Scientist: A proline sits beside a hydrophobic patch on our target, a hydrogenase maturation protease from a Rhodocyclaceae bacterium. The binder is an 88-residue helical miniprotein.

Target: MASRHVVCFGNELHGDDGFGAALHAALVRGRLPPDTRLFRSDAGSPGAIDCFDGCDEVVVVDVLSGYGPPGSVHTLASDAIAPEATAAHGAGVGRLLETVRCILRPQPRIRVVGVEAGRVDAFRPGLSPAVAASLPVALQAVMDCLRWNRRERP

Starting binder: MSKKKELRRLLYRKLYYIYQNSNGELTAEDLSKLAEALDKSKTFEEFMESTEPSLSDSSFKAFKKNFKNNFSDDFKEFVELFDELHKQ

In silico complex, binder last:
Amino acid sequence: MASRHVVCFGNELHGDDGFGAALHAALVRGRLPPDTRLFRSDAGSPGAIDCFDGCDEVVVVDVLSGYGPPGSVHTLASDAIAPEATAAHGAGVGRLLETVRCILRPQPRIRVVGVEAGRVDAFRPGLSPAVAASLPVALQAVMDCLRWNRRERP
Amino acid sequence: MSKKKELRRLLYRKLYYIYQNSNGELTAEDLSKLAEALDKSKTFEEFMESTEPSLSDSSFKAFKKNFKNNFSDDFKEFVELFDELHKQ
Repeated sequence: MASRHVVCFGNELHGDDGFGAALHAALVRGRLPPDTRLFRSDAGSPGAIDCFDGCDEVVVVDVLSGYGPPGSVHTLASDAIAPEATAAHGAGVGRLLETVRCILRPQPRIRVVGVEAGRVDAFRPGLSPAVAASLPVALQAVMDCLRWNRRERP
Repeated sequence: MSKKKELRRLLYRKLYYIYQNSNGELTAEDLSKLAEALDKSKTFEEFMESTEPSLSDSSFKAFKKNFKNNFSDDFKEFVELFDELHKQ
């Protein structure tokens, strides 16, 4: 049976690093396809790899750095994130995604929906205006990744 | 969920942890070889025997160092998970 995971990374206590948490909250309030599971995760946790196992497709939600102006939303392949490209506070998803490519079989199809961060401040909750304004666009990008499966469902 | 699938996940978590903490001493290619050896081996001894020639000398030493640095808990746990995975 085909299954999909949406995995939202980041910590709401640290500025724009809270984007994944905010999008997770929006996804919880929305309507998702019935074979879709939603997770919050931390790329530094060994357990994060579990979110990629046992499913056909994964949409990763995270912040980006170096892809455009603050608040710009990008849909990327898993290998578009350099393994050493970390978030301002610790491990980014790059090394996790590299690990998934190396060890998981069968591999899920992975897409990254990311927003360019404006600020990531330790213990300063709240998204910057640019990133907050991106939430509707980012939500649509995630739903677009998920909706291509609806045509193929019986 | 099958017990065998759960045990495999725990072993993959251990490989990821070792890779994260290798501080660059293990490469992505090394990680792929470790995962292949894990999937193909039926005993911990087979796993170590197949891993040693597949990695460079420096990579194999780095991998073994992670077990030595965590010998009392992580090494024992890895061996137990491996043996349990292949008991059926």

How do they meet?

Colleague: The binder's first helix lies across that proline, target P46, and its second meets target C102 and I103. All structures and binding effects here are computed estimates, with no experimental test behind them. Each mutant is compared with the baseline, the best binder so far.

Scientist: What about L31->M? The leucine packs against target T99, C102 and I103.

Colleague: It ranks far lower, with no reliable pose. Flexible methionine may fit poorly in these surroundings.

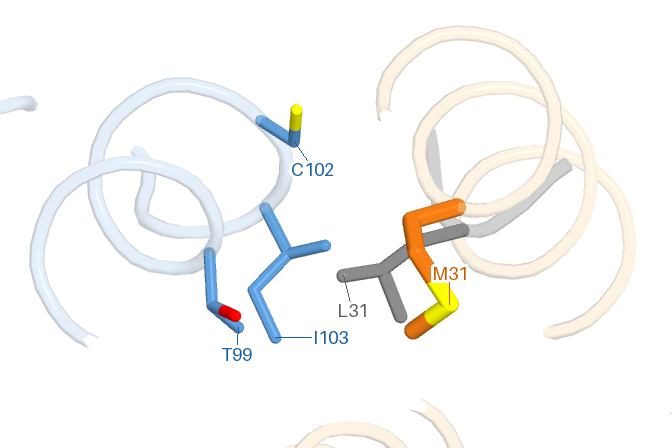
L31->M near target T99, C102 and I103, with the old side chain gray, the new one orange and the target blue. Only one of the repeated predictions is pictured each time, with dashes for its possible hydrogen bonds; the discussion ignores those that don't recur across predictions.

Scientist: And S32->T, where serine grazes target C102?

Colleague: That is predicted to boost binding and becomes the baseline. Threonine also only grazes C102, so contacts don't explain the gain.

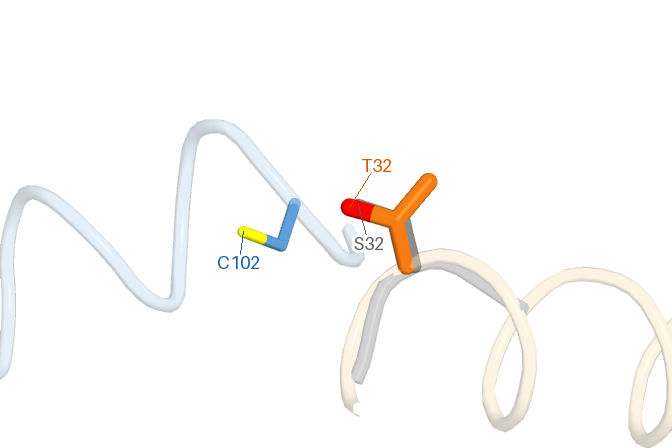
S32->T beside target C102.

Scientist: Take Y19->H, P53->K and D57->K. Y19 packs against target R95 and E98 and hydrogen-bonds to E98; the others make no lasting contact.

Colleague: This mutant ranks lower. Histidine keeps R95 and the hydrogen bond but stops packing against E98, and binder L31 loses target I103. Thinner packing may be the cost.

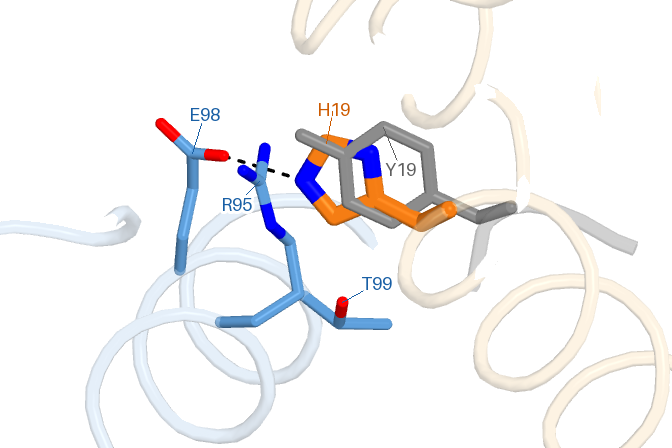
Y19->H with target R95, E98 and T99.

Scientist: How about Y12->R, L31->M and E36->N? Y12 rests on target I103 and L104, L31 on its patch, and E36 is free.

Colleague: The model makes it far less likely to bind and finds no convincing pose. Arginine may suit that hydrophobic surface poorly, but L31->M was already damaging alone.

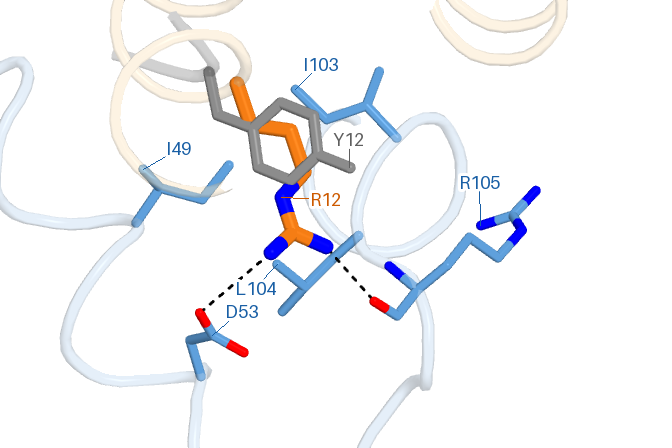
Y12->R near target I49, I103 and L104.

Scientist: Now R13->Q, L15->F and Y16->F. R13 covers target P46 and G47 and pairs with D50, while L15 touches I103. Y16 packs against P46, L96 and T99 and hydrogen-bonds to the A43 backbone.

Colleague: These are predicted to be highly damaging, leaving the pose uncertain. Glutamine lacks the charge for a salt bridge and phenylalanine lacks tyrosine's hydroxyl; either could matter.

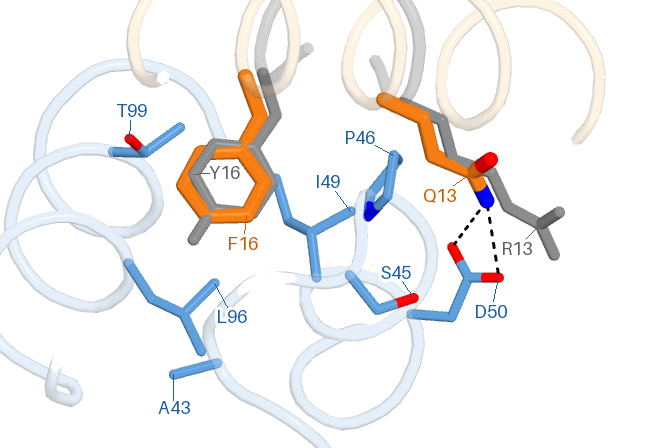
Y16->F and R13->Q near target A43, P46 and D50.

Scientist: What does Y19->H do alone, at target R95 and E98?

Colleague: It ranks lower. Packing against E98 and binder L31's contact with I103 disappear again, so those losses don't require the two lysines.

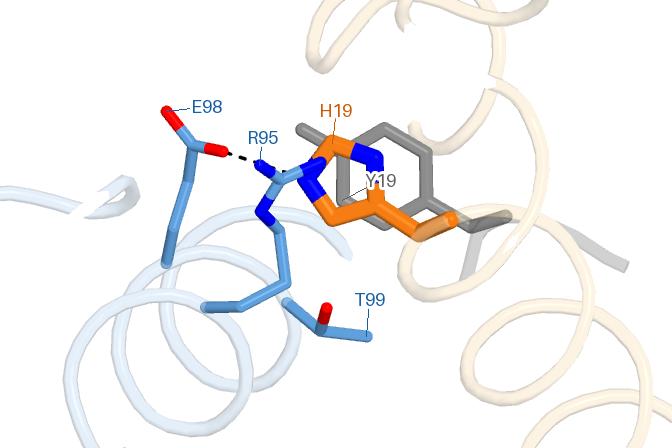
Y19->H with target R95, E98 and T99.

Scientist: Consider R9->W, L15->I, A28->N and L31->I. R9 binds target D53 by salt bridge and backbone hydrogen bond, A28 touches E98, and both leucines reach I103.

Colleague: Predicted binding is greatly diminished, and no dependable pose emerges. Tryptophan cannot pair with D53, though the other changes may contribute.

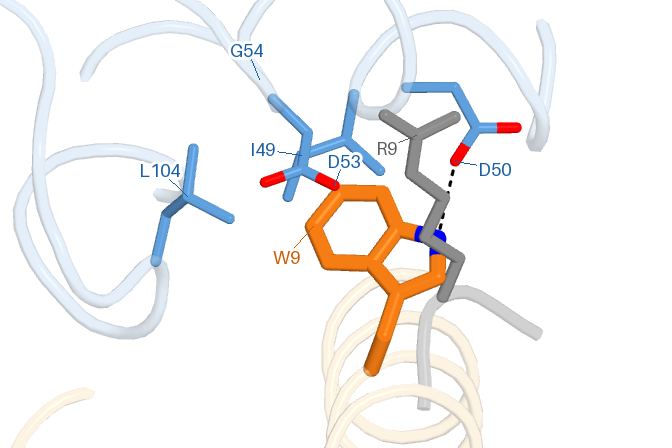
R9->W near target D50 and D53.

Scientist: And R9->F, Y17->P, L31->I and A35->V? The old residues touch target D53, P46, the C102 patch and I103, respectively.

Colleague: It ranks far lower, without a trustworthy pose. Besides removing the D53 salt bridge, it puts in a proline that probably distorts the first helix.

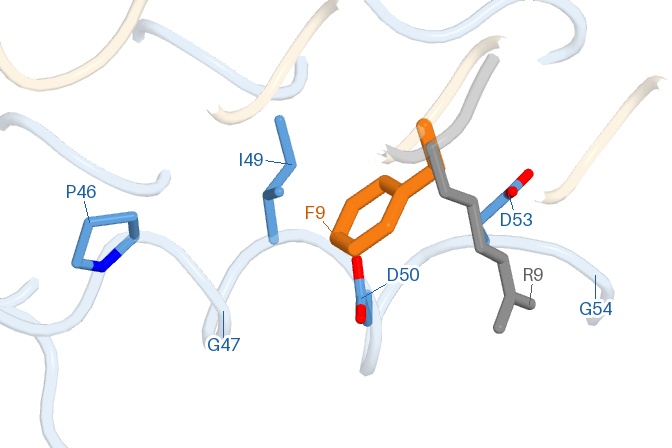
R9->F near target D50 and D53, with the mutant laid onto the earlier design's pose.

Scientist: Suppose Y19->H comes with A35->G, D39->R and L81->T. Y19 holds target R95 and E98, A35 touches I103, and the others have no steady partner.

Colleague: That is predicted to be advantageous, and all four enter the baseline. R39 hydrogen-bonds to the target's I103 backbone and packs against R105 despite their like charges. Binder Y12 gains target I49, while G35 only brushes I103 and L31 keeps just C102. Since histidine alone ranked lower, its companions probably supply the benefit, perhaps through R39's reach.

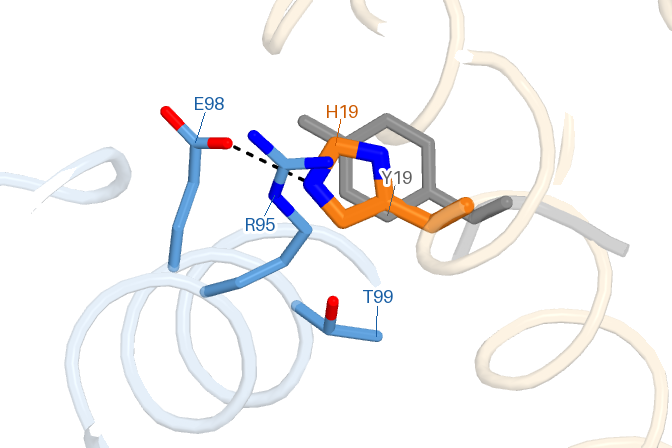
Y19->H with target R95, E98 and T99.

Scientist: Next are R8->E, Q20->M, T32->V and R39->E. R8 and T32 graze target D53 and C102, Q20 hydrogen-bonds to the A43 and G44 backbone, and R39 holds I103 and R105.

Colleague: By the model, it is less likely to bind. M20 packs against target G44 and P46, and V32 against C102, but the backbone bonds from 20 and 39 vanish, perhaps outweighing that. E39 hardly meets R105 despite its opposite charge.

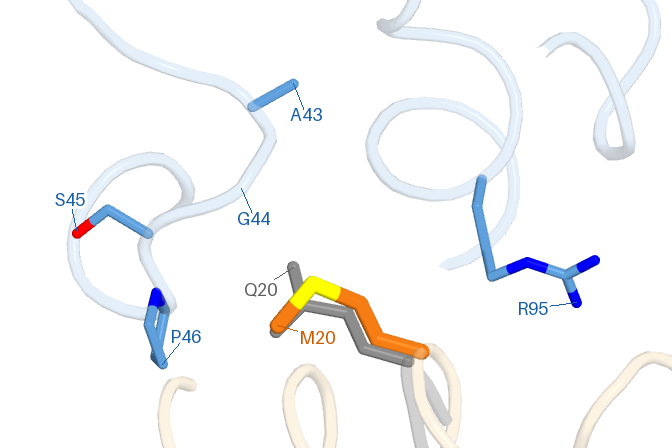
Q20->M near target A43, G44 and P46.

Scientist: What of Y16->L, L31->V, T32->F and R39->W? Y16 bonds to target A43 amid hydrophobic contacts, 31 and 32 sit by C102, and R39 holds I103 and R105.

Colleague: They rank far lower. W39 keeps arginine's contacts, and V31 and F32 touch C102. L16 retains the packing but loses the A43 bond, one plausible cause among several.

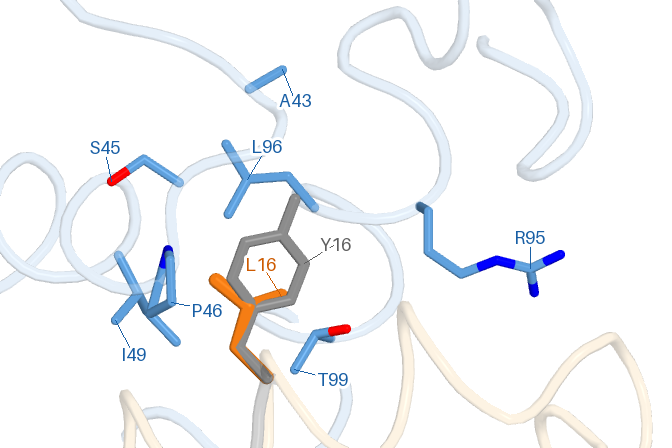
Y16->L with target A43, P46, I49, L96 and T99.

Scientist: Try R9->D, R13->Y, Y17->M and H19->N. The arginines pair with target D53 and D50, Y17 covers P46, and H19 meets R95 and E98.

Colleague: This is predicted to diminish binding. Both arginine salt bridges go, and D9 faces the target's aspartates, probably repelling them. Y13 bonds to target G44, N19 to E98 and T99, and binder K5 pairs with D50, apparently without compensating.

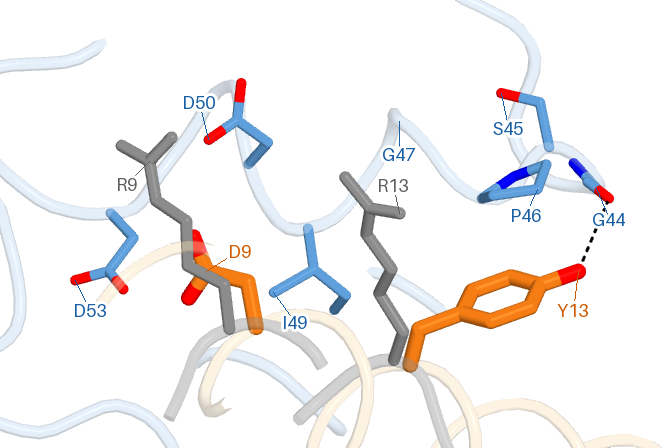
R13->Y and R9->D near target P46, D50 and D53.

Scientist: How do Y17->K, H19->R and L31->I fare? Y17 touches target P46, H19 meets R95 and E98, and L31 touches C102.

Colleague: The prediction is that they are severely damaging. R19 forms a salt bridge with E98 but sits near positive R95. K17 scarcely touches P46, and binder Y12 loses I49. Repulsion and lost packing may both count.

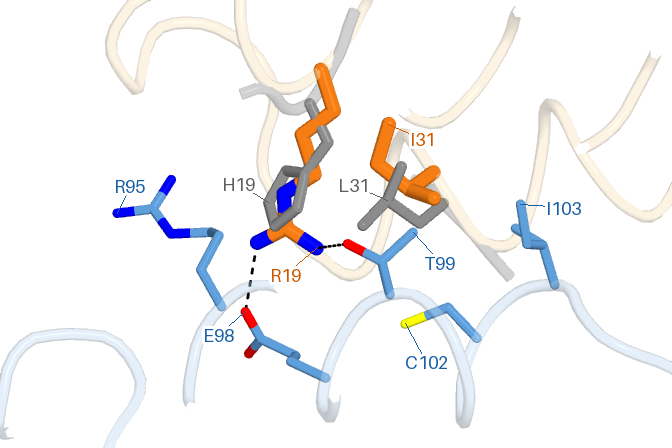
H19->R and L31->I near target R95, E98 and C102.

Scientist: What about E6->Q, L31->M and H86->K? Only L31 has a steady partner, target C102.

Colleague: This ranks higher and becomes the baseline. M31 reaches both C102 and I103, while binder H19 adds packing against E98 and a bond to T99. Methionine was damaging in the starting binder, so its fit may depend on later changes such as G35. The accompanying changes could also contribute.

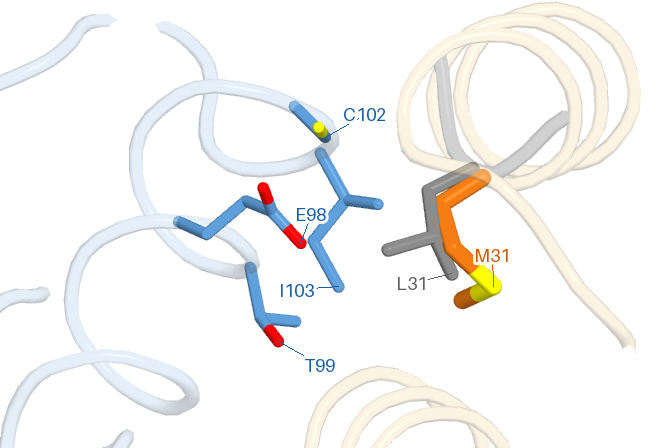
L31->M with target C102 and I103.

Scientist: Then K5->L, R13->L, A28->T and R39->E? K5 skims target D53 and G54, R13 pairs with D50, A28 touches E98, and R39 holds I103 and R105.

Colleague: It is much less likely to bind, by the model, and its placement is uncertain. Stripping positive charge from beside the target's aspartates is a reasonable suspect.

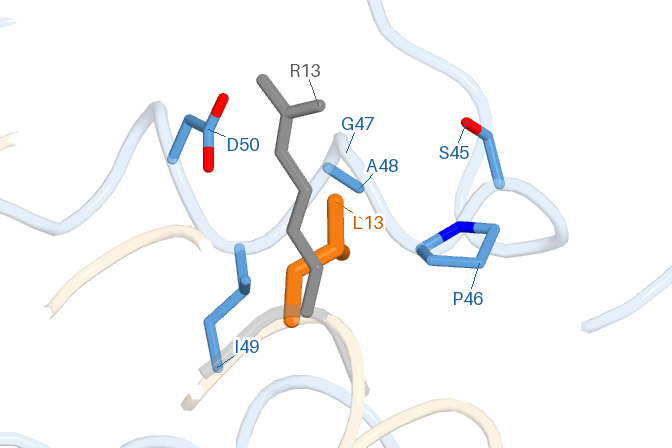
R13->L near target P46 and D50, with the mutant laid onto the earlier design's pose.

Scientist: Take Y12->W, R13->N, Y16->S and Q20->M. Y12 covers target I49, I103 and L104, R13 pairs with D50, and Y16 and Q20 bond to A43, with Y16 packing widely.

Colleague: The mutant ranks lower. S16 keeps only target I49, and the D50 bridge and A43 bonds disappear. W12 spreads to D53 and R105, and M20 reaches R95 and L96, which may cushion those losses.

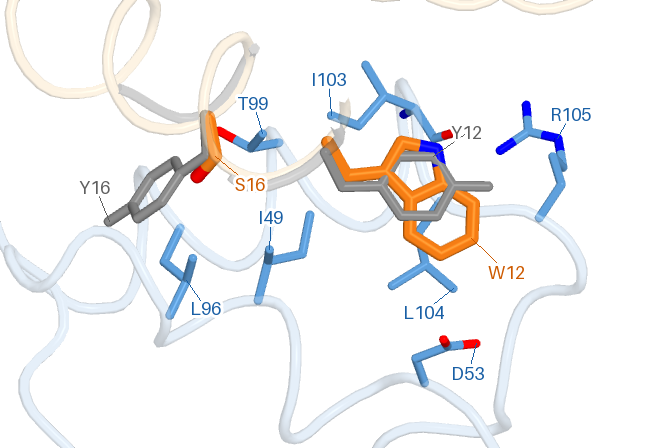
Y16->S and Y12->W near target I49, L96, I103 and L104.

Scientist: And Y12->P, A28->G and R39->I? Y12 covers target I49, I103 and L104, A28 touches E98, and R39 holds I103 and R105.

Colleague: Predicted binding diminishes sharply. P12 loses I103, G28 barely reaches the target, and I39 has no steady partner. Proline and glycine may also destabilize the helices.

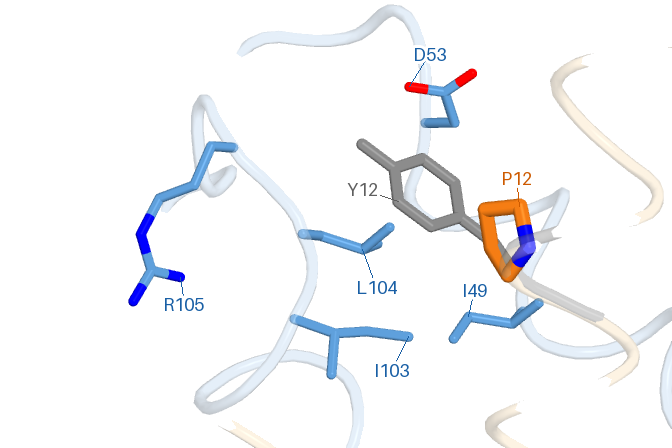
Y12->P near target I49, I103 and L104.

Scientist: What about K5->N, Y16->V, Q20->T and G35->R? K5 skims target D53 and G54, Y16 and Q20 bond to A43, and G35 brushes I103.

Colleague: It ranks far lower, with no credible pose. The shorter side chains may miss A43, and arginine could crowd I103.

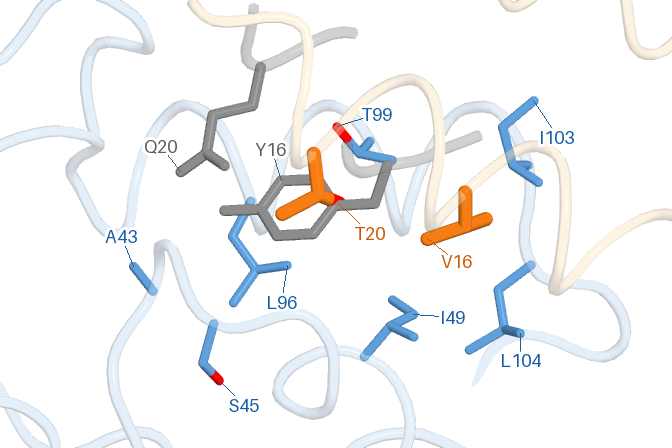
Y16->V and Q20->T near target A43, L96 and T99.

Scientist: Which design is best overall?

Colleague: The one carrying E6->Q, Y19->H, L31->M, S32->T, A35->G, D39->R, H86->K and L81->T. It ranks far higher than the start, with a confidently predicted interface.

Final binder: MSKKKQLRRLLYRKLYYIHQNSNGELTAEDMTKLGEALRKSKTFEEFMESTEPSLSDSSFKAFKKNFKNNFSDDFKEFVETFDELKKQ

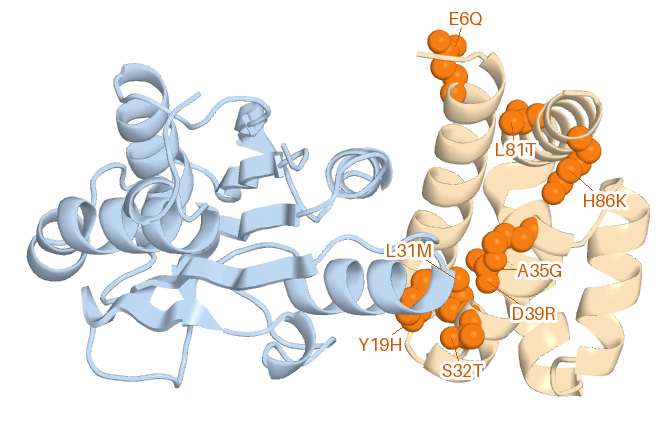
The final complex, with the target pale blue, the binder pale orange and side chains that differ from the start as orange spheres.

Scientist: So what does this target want?

Colleague: The predictions favor arginines at binder 9 and 13 for target D53 and D50, and tyrosines at 12, 16 and 17 over the surface running from P46 to L104. Y16 and Q20 also bond to the A43 backbone. Binder L15 and M31 cover I103, small A28 sits against E98, and R39 reaches the I103 backbone. Threonine is favored at 32, while H19 and M31 appear in improved designs only alongside other changes.

Most evidence comes from combined changes, but the predictions argue against helix prolines, acid facing the target's aspartates, arginine beside R95, and giving up backbone hydrogen bonds for extra packing.